# Mutations in a minibinder designed against a PadR domain protein

The target was the transcription regulator PadR N-terminal domain-containing protein.

Target sequence: MKNKETIKPTLLDYAILGLIQDQPLSGYAIRKLFEETALGNYSSSPGAIYPALNRLQKFELVKKQVQGKNGKTCFEITTNGILILQKWFLKPVEKTEVVKKTDELLLRFGFMETLVDKKQRINFLTSFHNLLNIYTKELQAFYNKESNNMPLHGRLAFQYGIDSNKTTLKWCKKAISQLA

Starting binder sequence: MEFTKKQTEKAIELLKKRLSEIDEKEINKDNFEILLDFIADQFFEEFGDDFTKEDVLALMKKGLKEEGDDTFKLSDIALDVADKMLEKFRKNS

Modelled complex:
């Protein structure tokens, strides 16, 4: 057997795999979940789901299954799809992610429960917390030094960012406590 | 299979909406197959599953043939794919 070409999944690809990891869903059901929930923020357009499903199928990360008597189909995650999803879940948390991609980290966390053991889920949250804490302390120090040189709306916007990070840090501790 | 006027109008509406969501450059056989799966599933949700996917595809093919003009190249690609999918169903029946 020849080696398969490697896919570099997009965030949309990971979200689709996450949605179907436990049960098959039809393409329309997947589309509805993106339209009716915050998952829509991870799709660049309504039509992006069609080529994403095709790509996932071509790389054998999902497969079409007949569901019911009328020829209705759904998409089921494959073993390779599970492995790709687990690789994404277990990727080390990076500073750039806690700075600019908190929503992507929350998406990973939201999908990881059944495929990642408790120790690794706690490690994910602990890494997220520790990196964000360091960054938030850097932001506070910068603000303390430079705030007198900022116009009022800039100071308020900067402080909003610091306060938002502190809220996320509290959430991390709460989540770790509930997993323990 | 005989469709009501309401079912026919809905199938054509769904087809037009789904085709408009895809860039013409991205329309190919594989992407159209997935688009058809979406349309059929939505049709079943609204009208029940007493119809087959083949029935819905035949209805959309008829609608594509009756559609005028301004999307002619898109319609030709979609008709070709629809024909090939209907042939596949007949061979498997």
């Amino acid at each position: 057997m020849k080696n398969k070409e490697t896919i570099k999944p997009t965030l949309l690809d990971y979200a689709i795999l996450g949605l179907i990891q436990d049960q098959p869903l039809s393409g329309y059901a997947i589309r509805k979940l993106f339209e009716e929930t915050a998952l829509g923020n991870y799709s660049s357009s309504p039509g992006a789901i069609y080529p994403a499903l095709n790509r996932l199928q071509k790389f054998e990360l999902v497969k079409k299954q007949v569901q019911g008597k009328n020829g209705k189909t759904c998409f089921e995650i494959t073993t390779n799809g599970i492995l790709i999803l687990q690789k994404w879940f277990l990727k080390p948390v990076e500073k750039t992610e806690v700075v600019k991609k908190t929503d992507e980290l929350l998406l990973r966390f939201g999908f990881m429960e059944t495929l990642v053991d408790k120790k690794q889920r706690i490690n994910f949250l602990t890494s997220f917390h520790n990196l964000l804490n360091i960054y938030t302390k850097e932001l506070q120090a910068f603000y303390n030094k430079e705030s007198n040189n900022m116009p009022l709306h800039g100071r308020l916007a900067f402080q909003y960012g610091i306060d938002s990070n502190k809220t996320t840090l509290k959430w991390c501790k709460k989540a770790i406590s509930q997993l323990a | 299979m005989e469709f009501t006027k309401k079912q026919t109008e809905k199938a054509i509406e769904l087809l037009k909406k789904r085709l408009s969501e895809i860039d013409e450059k991205e329309i190919n056989k594989d992407n159209f197959e997935i688009l058809l799966d979406f349309i059929a599933d939505q049709f079943f949700e609204e009208f029940g599953d007493d119809f087959t996917k083949e029935d819905v595809l035949a209805l959309m093919k008829k609608g594509l043939k009756e559609e005028g003009d301004d999307t002619f190249k898109l319609s030709d690609i979609a008709l070709d794919v629809a024909d090939k999918m209907l042939e596949k169903f007949r061979k498997n029946s």

All structures, and all gains, losses and neutral effects on binding, were computed rather than measured.

## N31T + F38D

Relative to the starting design, N31T + F38D was predicted to benefit binding. Binder F38, in helix 2, had lain against target G27, Y28, R31, I49, Y50 and L53. The smaller D38 touched only Y28 and Y50 of this group, but hydrogen-bonded to Y50. Earlier in the helix, T31 kept the contact with target P51 and exchanged a hydrogen bond to target N54 for packing.

An acid may suit the surroundings of the positively charged target R31, although the mutations were not tested separately. The variant became the baseline.

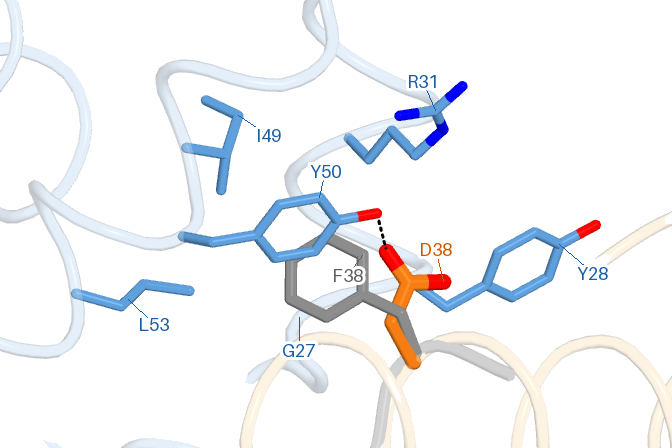
F38D with target Y28, R31 and Y50, showing the old side chain in gray, the new one in orange and target residues in blue. Only one of the repeated predictions is pictured each time, with dashes for its possible hydrogen bonds; the text goes by what most predictions agree on, which may be fewer bonds.

## R18A

For R18A, the prediction was reduced binding. Binder R18, in helix 1, had hydrogen-bonded to target Y50 and rested against target R31, whereas alanine made no lasting contact. The arginine's interactions apparently outweighed any repulsion between the neighboring positive charges, and R18 was retained.

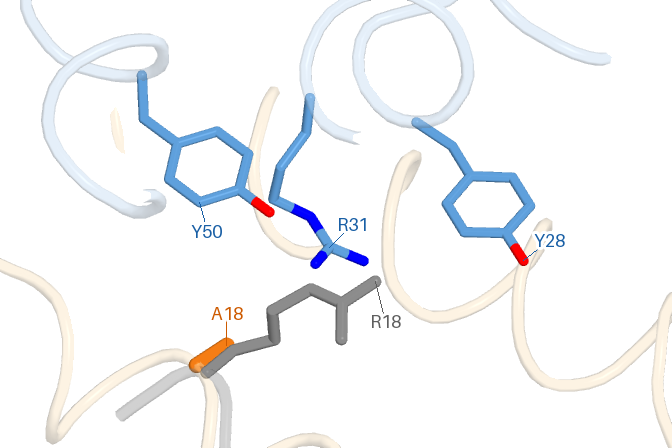
R18A with target Y28, R31 and Y50.

## D41E

D41E tightened the binder's predicted grip. In helix 2, D41 had only packed against target Y28. Glutamate kept that contact, hydrogen-bonded to target S26 and lay along target K72, forming a salt bridge. Nearby, binder D37 traded its salt bridge with target K64 for a hydrogen bond to target T73. The extra methylene probably let the acid settle more comfortably against the lysine. This variant became the baseline.

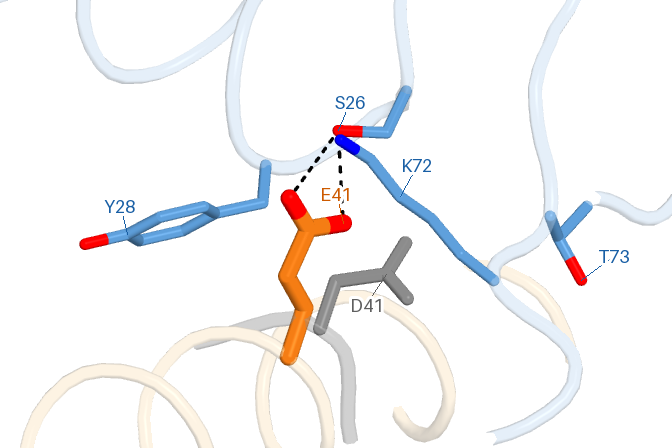
D41E with target S26, Y28, K72 and T73.

## E26K

E26K was a predicted setback and was dropped. This binder loop position touched target P51 as either glutamate or lysine, so the contacts did not explain the result. Added positive charge may be unfavorable near a target surface rich in lysine.

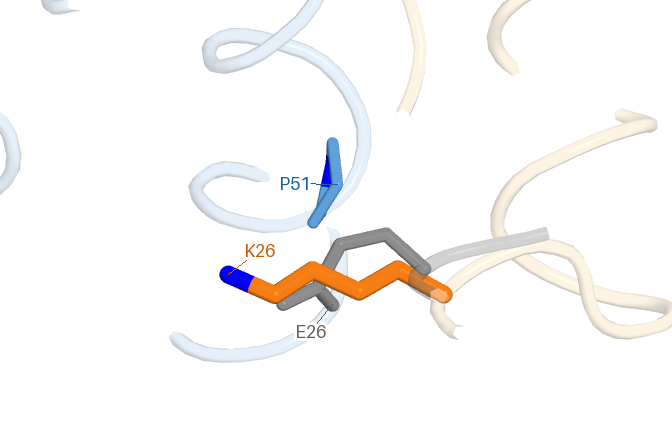
E26K with target P51.

## E21D + D38S

With E21D + D38S, modelled binding became far worse. Binder S38 preserved the hydrogen bond to target Y50 but lost the packing and salt bridge that D38 made with target R31 in the current baseline. In helix 1, D21 formed its own salt bridge to that arginine but gave up contact with target P46 and a backbone hydrogen bond to target G47. Binder I22 also left target Y50.

Moving the salt bridge to another binder residue evidently did not offset these losses, and neither mutation was kept.

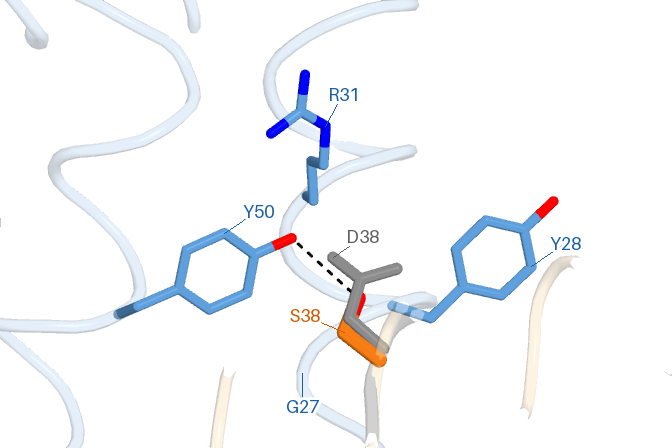
D38S with target G27, Y28, R31 and Y50.

## L35M + F51I

L35M + F51I appeared to leave predicted binding about the same. Methionine in helix 2 covered target Y50 as leucine had, and binder loop position 51 only grazed target N70 with either side chain. These hydrophobic exchanges preserved the existing contacts, and the baseline was unchanged.

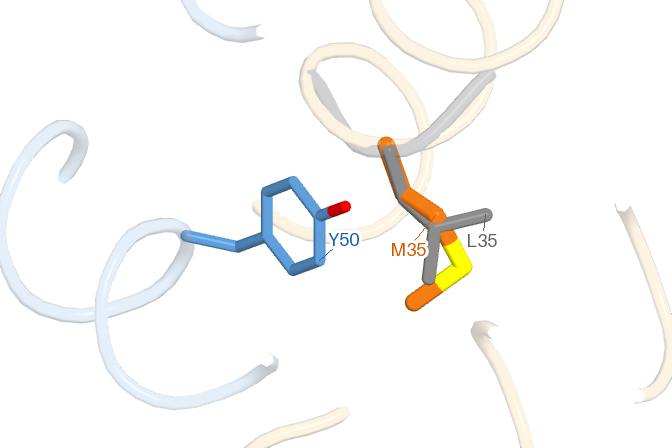
L35M with target Y50.

## E41I + Q42E + D49E

Relative to the baseline, E41I + Q42E + D49E was computed to be detrimental. Binder I41 still lay against target Y28 and K72, but its hydrocarbon side chain could neither hydrogen-bond to target S26 nor pair with the lysine's charge. Binder E42 turned a hydrogen bond with target R31 into a salt bridge, while binder loop position 49 lost its salt bridge to target K69. The polar losses plausibly exceeded the gain, and the variant was discarded.

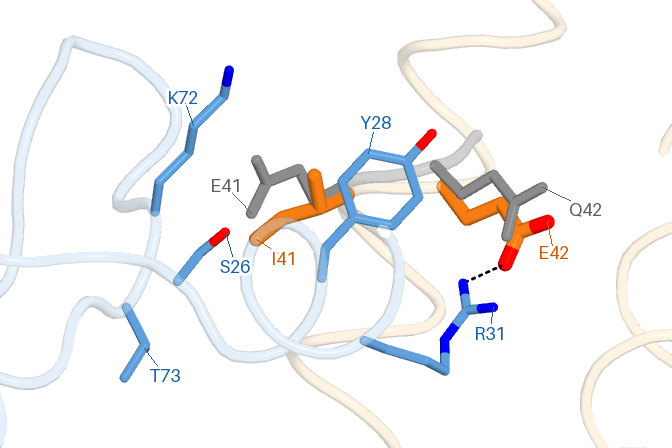
E41I + Q42E with target S26, Y28, R31 and K72.

## K53L

The prediction for K53L was essentially no change in binding. Binder K53, in helix 3, had only brushed target N70, G71 and T73. The leucine variant formed a backbone-to-backbone hydrogen bond with target N70, an interaction that requires no particular side chain. Lysine was retained.

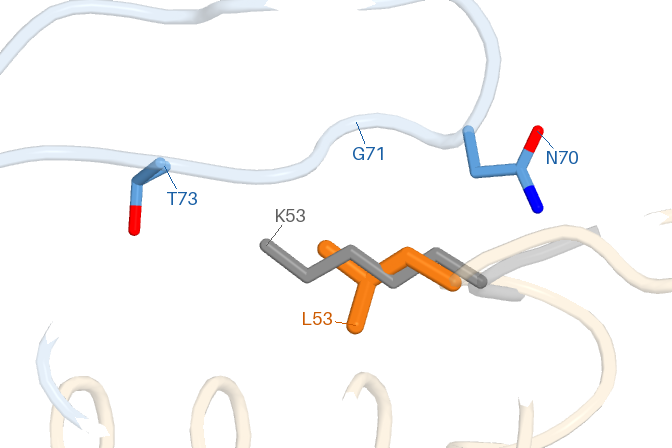
K53L with target N70, G71 and T73.

## I22L + D38F

I22L + D38F greatly loosened the predicted grip. Binder loop residue 22 stayed against target Y50. Restoring binder F38 recovered broad packing, including against target I49 and L53, but removed the salt bridge to target R31 and this position's hydrogen bond to target Y50. Binder D49 also lost its salt bridge to target K69.

This suggested that polar pairing mattered more than bulk at position 38, though I22L may have contributed. Neither mutation was carried forward.

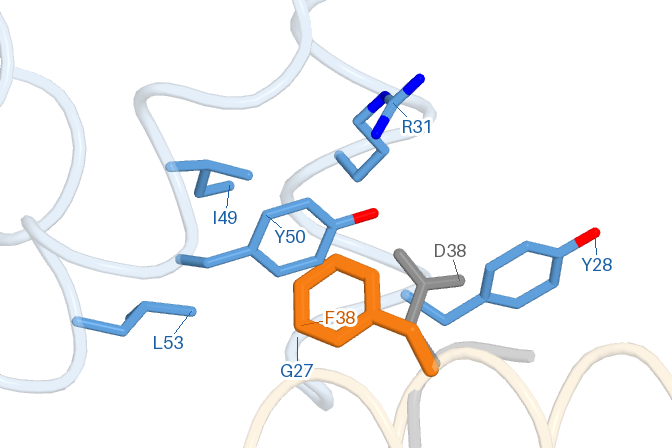
D38F with target Y28, R31, I49, Y50 and L53.

## L35V

L35V was predicted to be a wash. The shorter, branched valine still reached target Y50. Binder R18 gained packing against that tyrosine and binder E21 engaged target G47, while binder T31 lost its packing against target N54. These shifts may have balanced out, and leucine remained in the baseline.

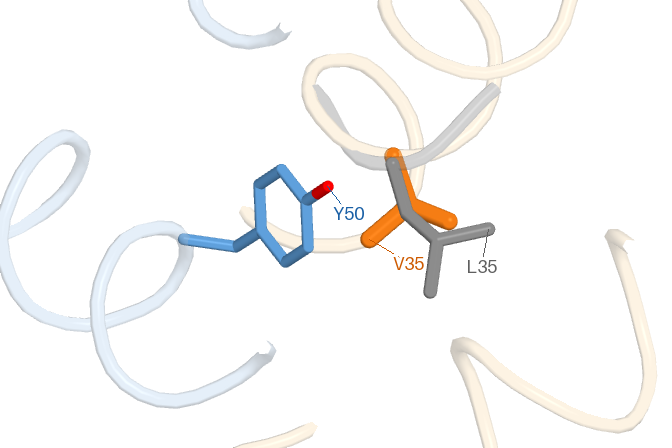
L35V with target Y50.

## D37E + F44W + F51Y

With D37E + F44W + F51Y, computed binding improved. Binder E37 kept its contacts with target T73 and added a salt bridge to target K64. Further along helix 2, W44 extended the packing from target N70 to target K72. Binder Y51, like the phenylalanine before it, scarcely reached target N70.

The longer acid and larger ring were the likelier contributors, although neither was isolated. All three mutations entered the baseline.

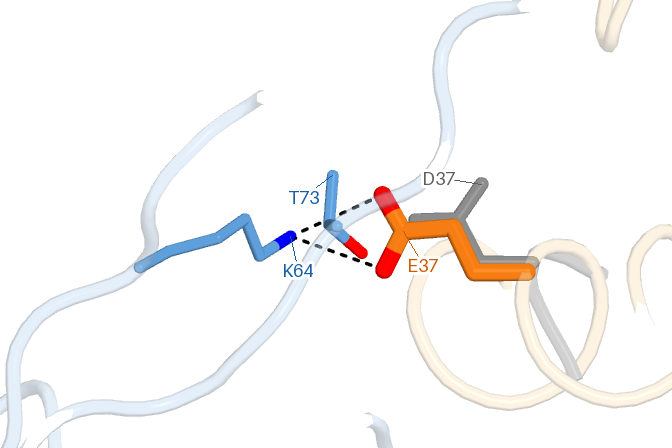
D37E with target K64 and T73.

## D38F + E41D

D38F + E41D appeared to impair modelled binding. Binder F38 again sacrificed the salt bridge to target R31 and the hydrogen bond to target Y50. Binder D41 this time held the polar links to target S26 and K72, but no longer packed along the lysine. Binder R18 also lost a salt bridge that it made with target E35 in the new baseline. Both reversions were rejected.

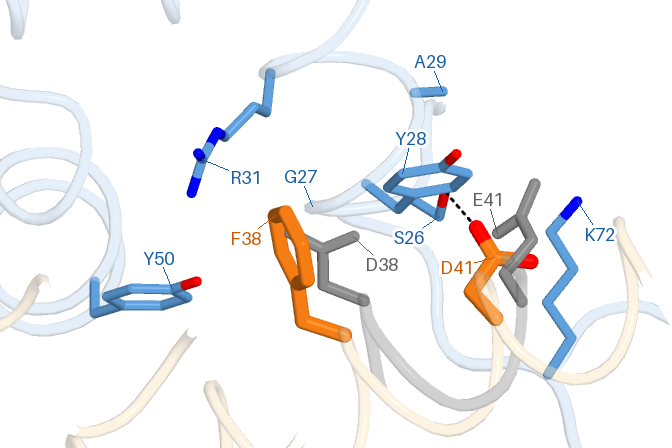
D38F + E41D with target S26, Y28, R31, Y50 and K72.

## D30Q + E41L + Q42Y

Against the baseline, D30Q + E41L + Q42Y was predicted to be strongly detrimental. Binder Q30 lost the salt bridge to target K58, binder L41 lost the polar links to target S26 and K72, and binder Y42 lost the hydrogen bond to target R31. Packing against target Y28 survived, suggesting that nonpolar contact could not replace the polar interactions along helix 2. The baseline stood.

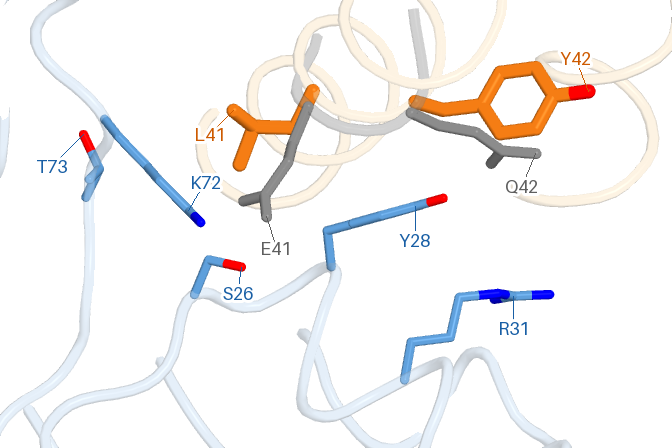
E41L + Q42Y with target S26, Y28, R31 and K72.

## L35V on the updated baseline

For L35V in this background, the prediction was reduced binding. Valine again touched target Y50, but binder R18 lost its salt bridge to target E35, and binder D38 no longer packed against target R31. Given the earlier neutral result, the cost of a smaller side chain seemed to depend on the surrounding interface. Leucine was kept.

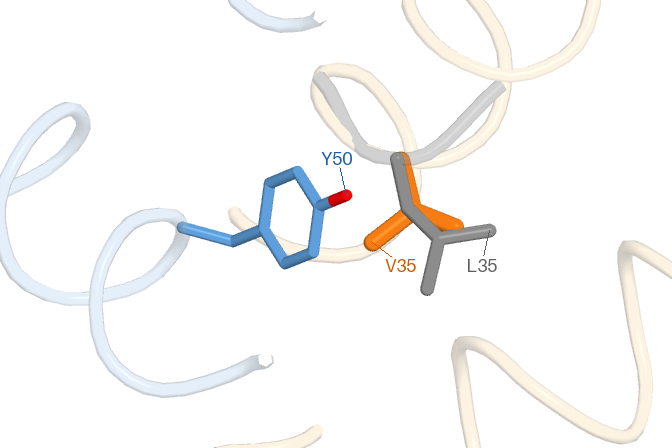
L35V with target Y50.

## E21F + L79K

E21F + L79K loosened the computed grip. Binder E21 had packed against target P46 and made a backbone hydrogen bond with target S45, whereas F21 only skimmed target S45 and G47. Binder R18 lost its salt bridge to target E35. Position 79, in helix 4, made no persistent target contact before or after, although an indirect effect was possible. The variant was set aside.

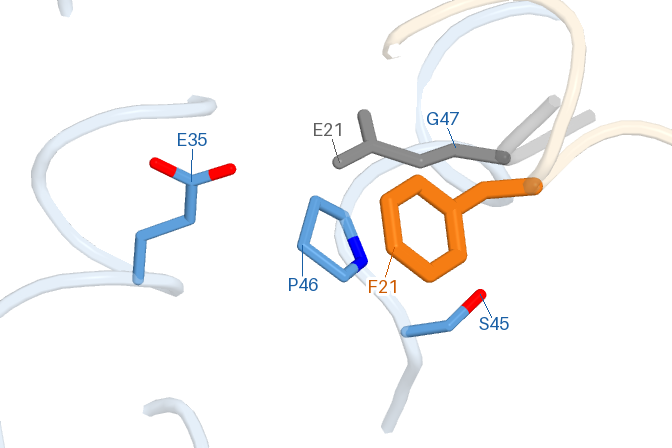
E21F with target E35, S45, P46 and G47.

## E21F

E21F alone was a predicted setback. The ring packed against target P46 and G47, and the like-charge pairing with target E35 was removed. However, the backbone hydrogen bond with target S45 disappeared, as did the salt bridge from binder R18 to target E35. These polar contacts were probably worth more than the new packing, and E21 was retained.

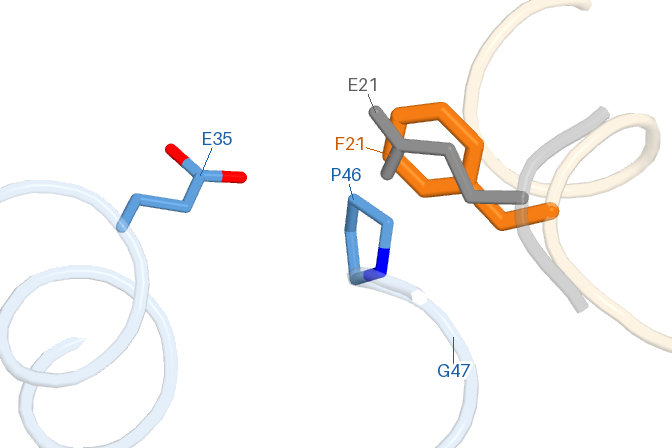
E21F with target E35, P46 and G47.

## Final design and interface preferences

The best design carried N31T + D37E + F38D + D41E + F44W + F51Y. It was predicted to bind far better than the starting design, with a confidently modelled interface.

Final binder sequence: MEFTKKQTEKAIELLKKRLSEIDEKEINKDTFEILLEDIAEQFWEEFGDDYTKEDVLALMKKGLKEEGDDTFKLSDIALDVADKMLEKFRKNS

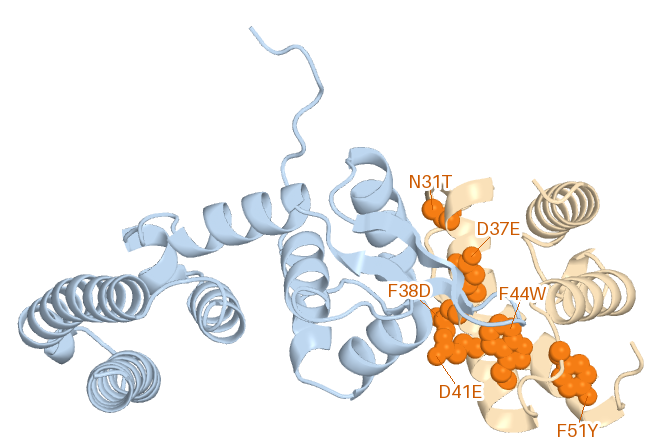
The final complex, with the target in pale blue, the binder in pale orange and side chains that differ from the start as orange spheres.

The predictions favored an acidic helix 2 facing the target's basic residues. Binder D30, E37, D38, E41 and E45 paired with target K58, K64, R31, K72 and K32, respectively. The preferred combination had a short acid at position 38 and longer ones at 37 and 41. Hydrophobic binder residues I22, I34 and L35 covered target Y50, and the large ring of binder W44 lay against target N70 and K72. In helix 1, arginine was favored over alanine at position 18, and glutamate over phenylalanine at 21.

Peripheral binder positions 51 and 53 tolerated the substitutions tried, and position 35 accepted methionine but did not reliably accept valine. The predictions disfavored lysine at binder position 26, as well as variants that replaced the acids at 30, 38 or 41 with neutral side chains, even where packing was preserved or enlarged.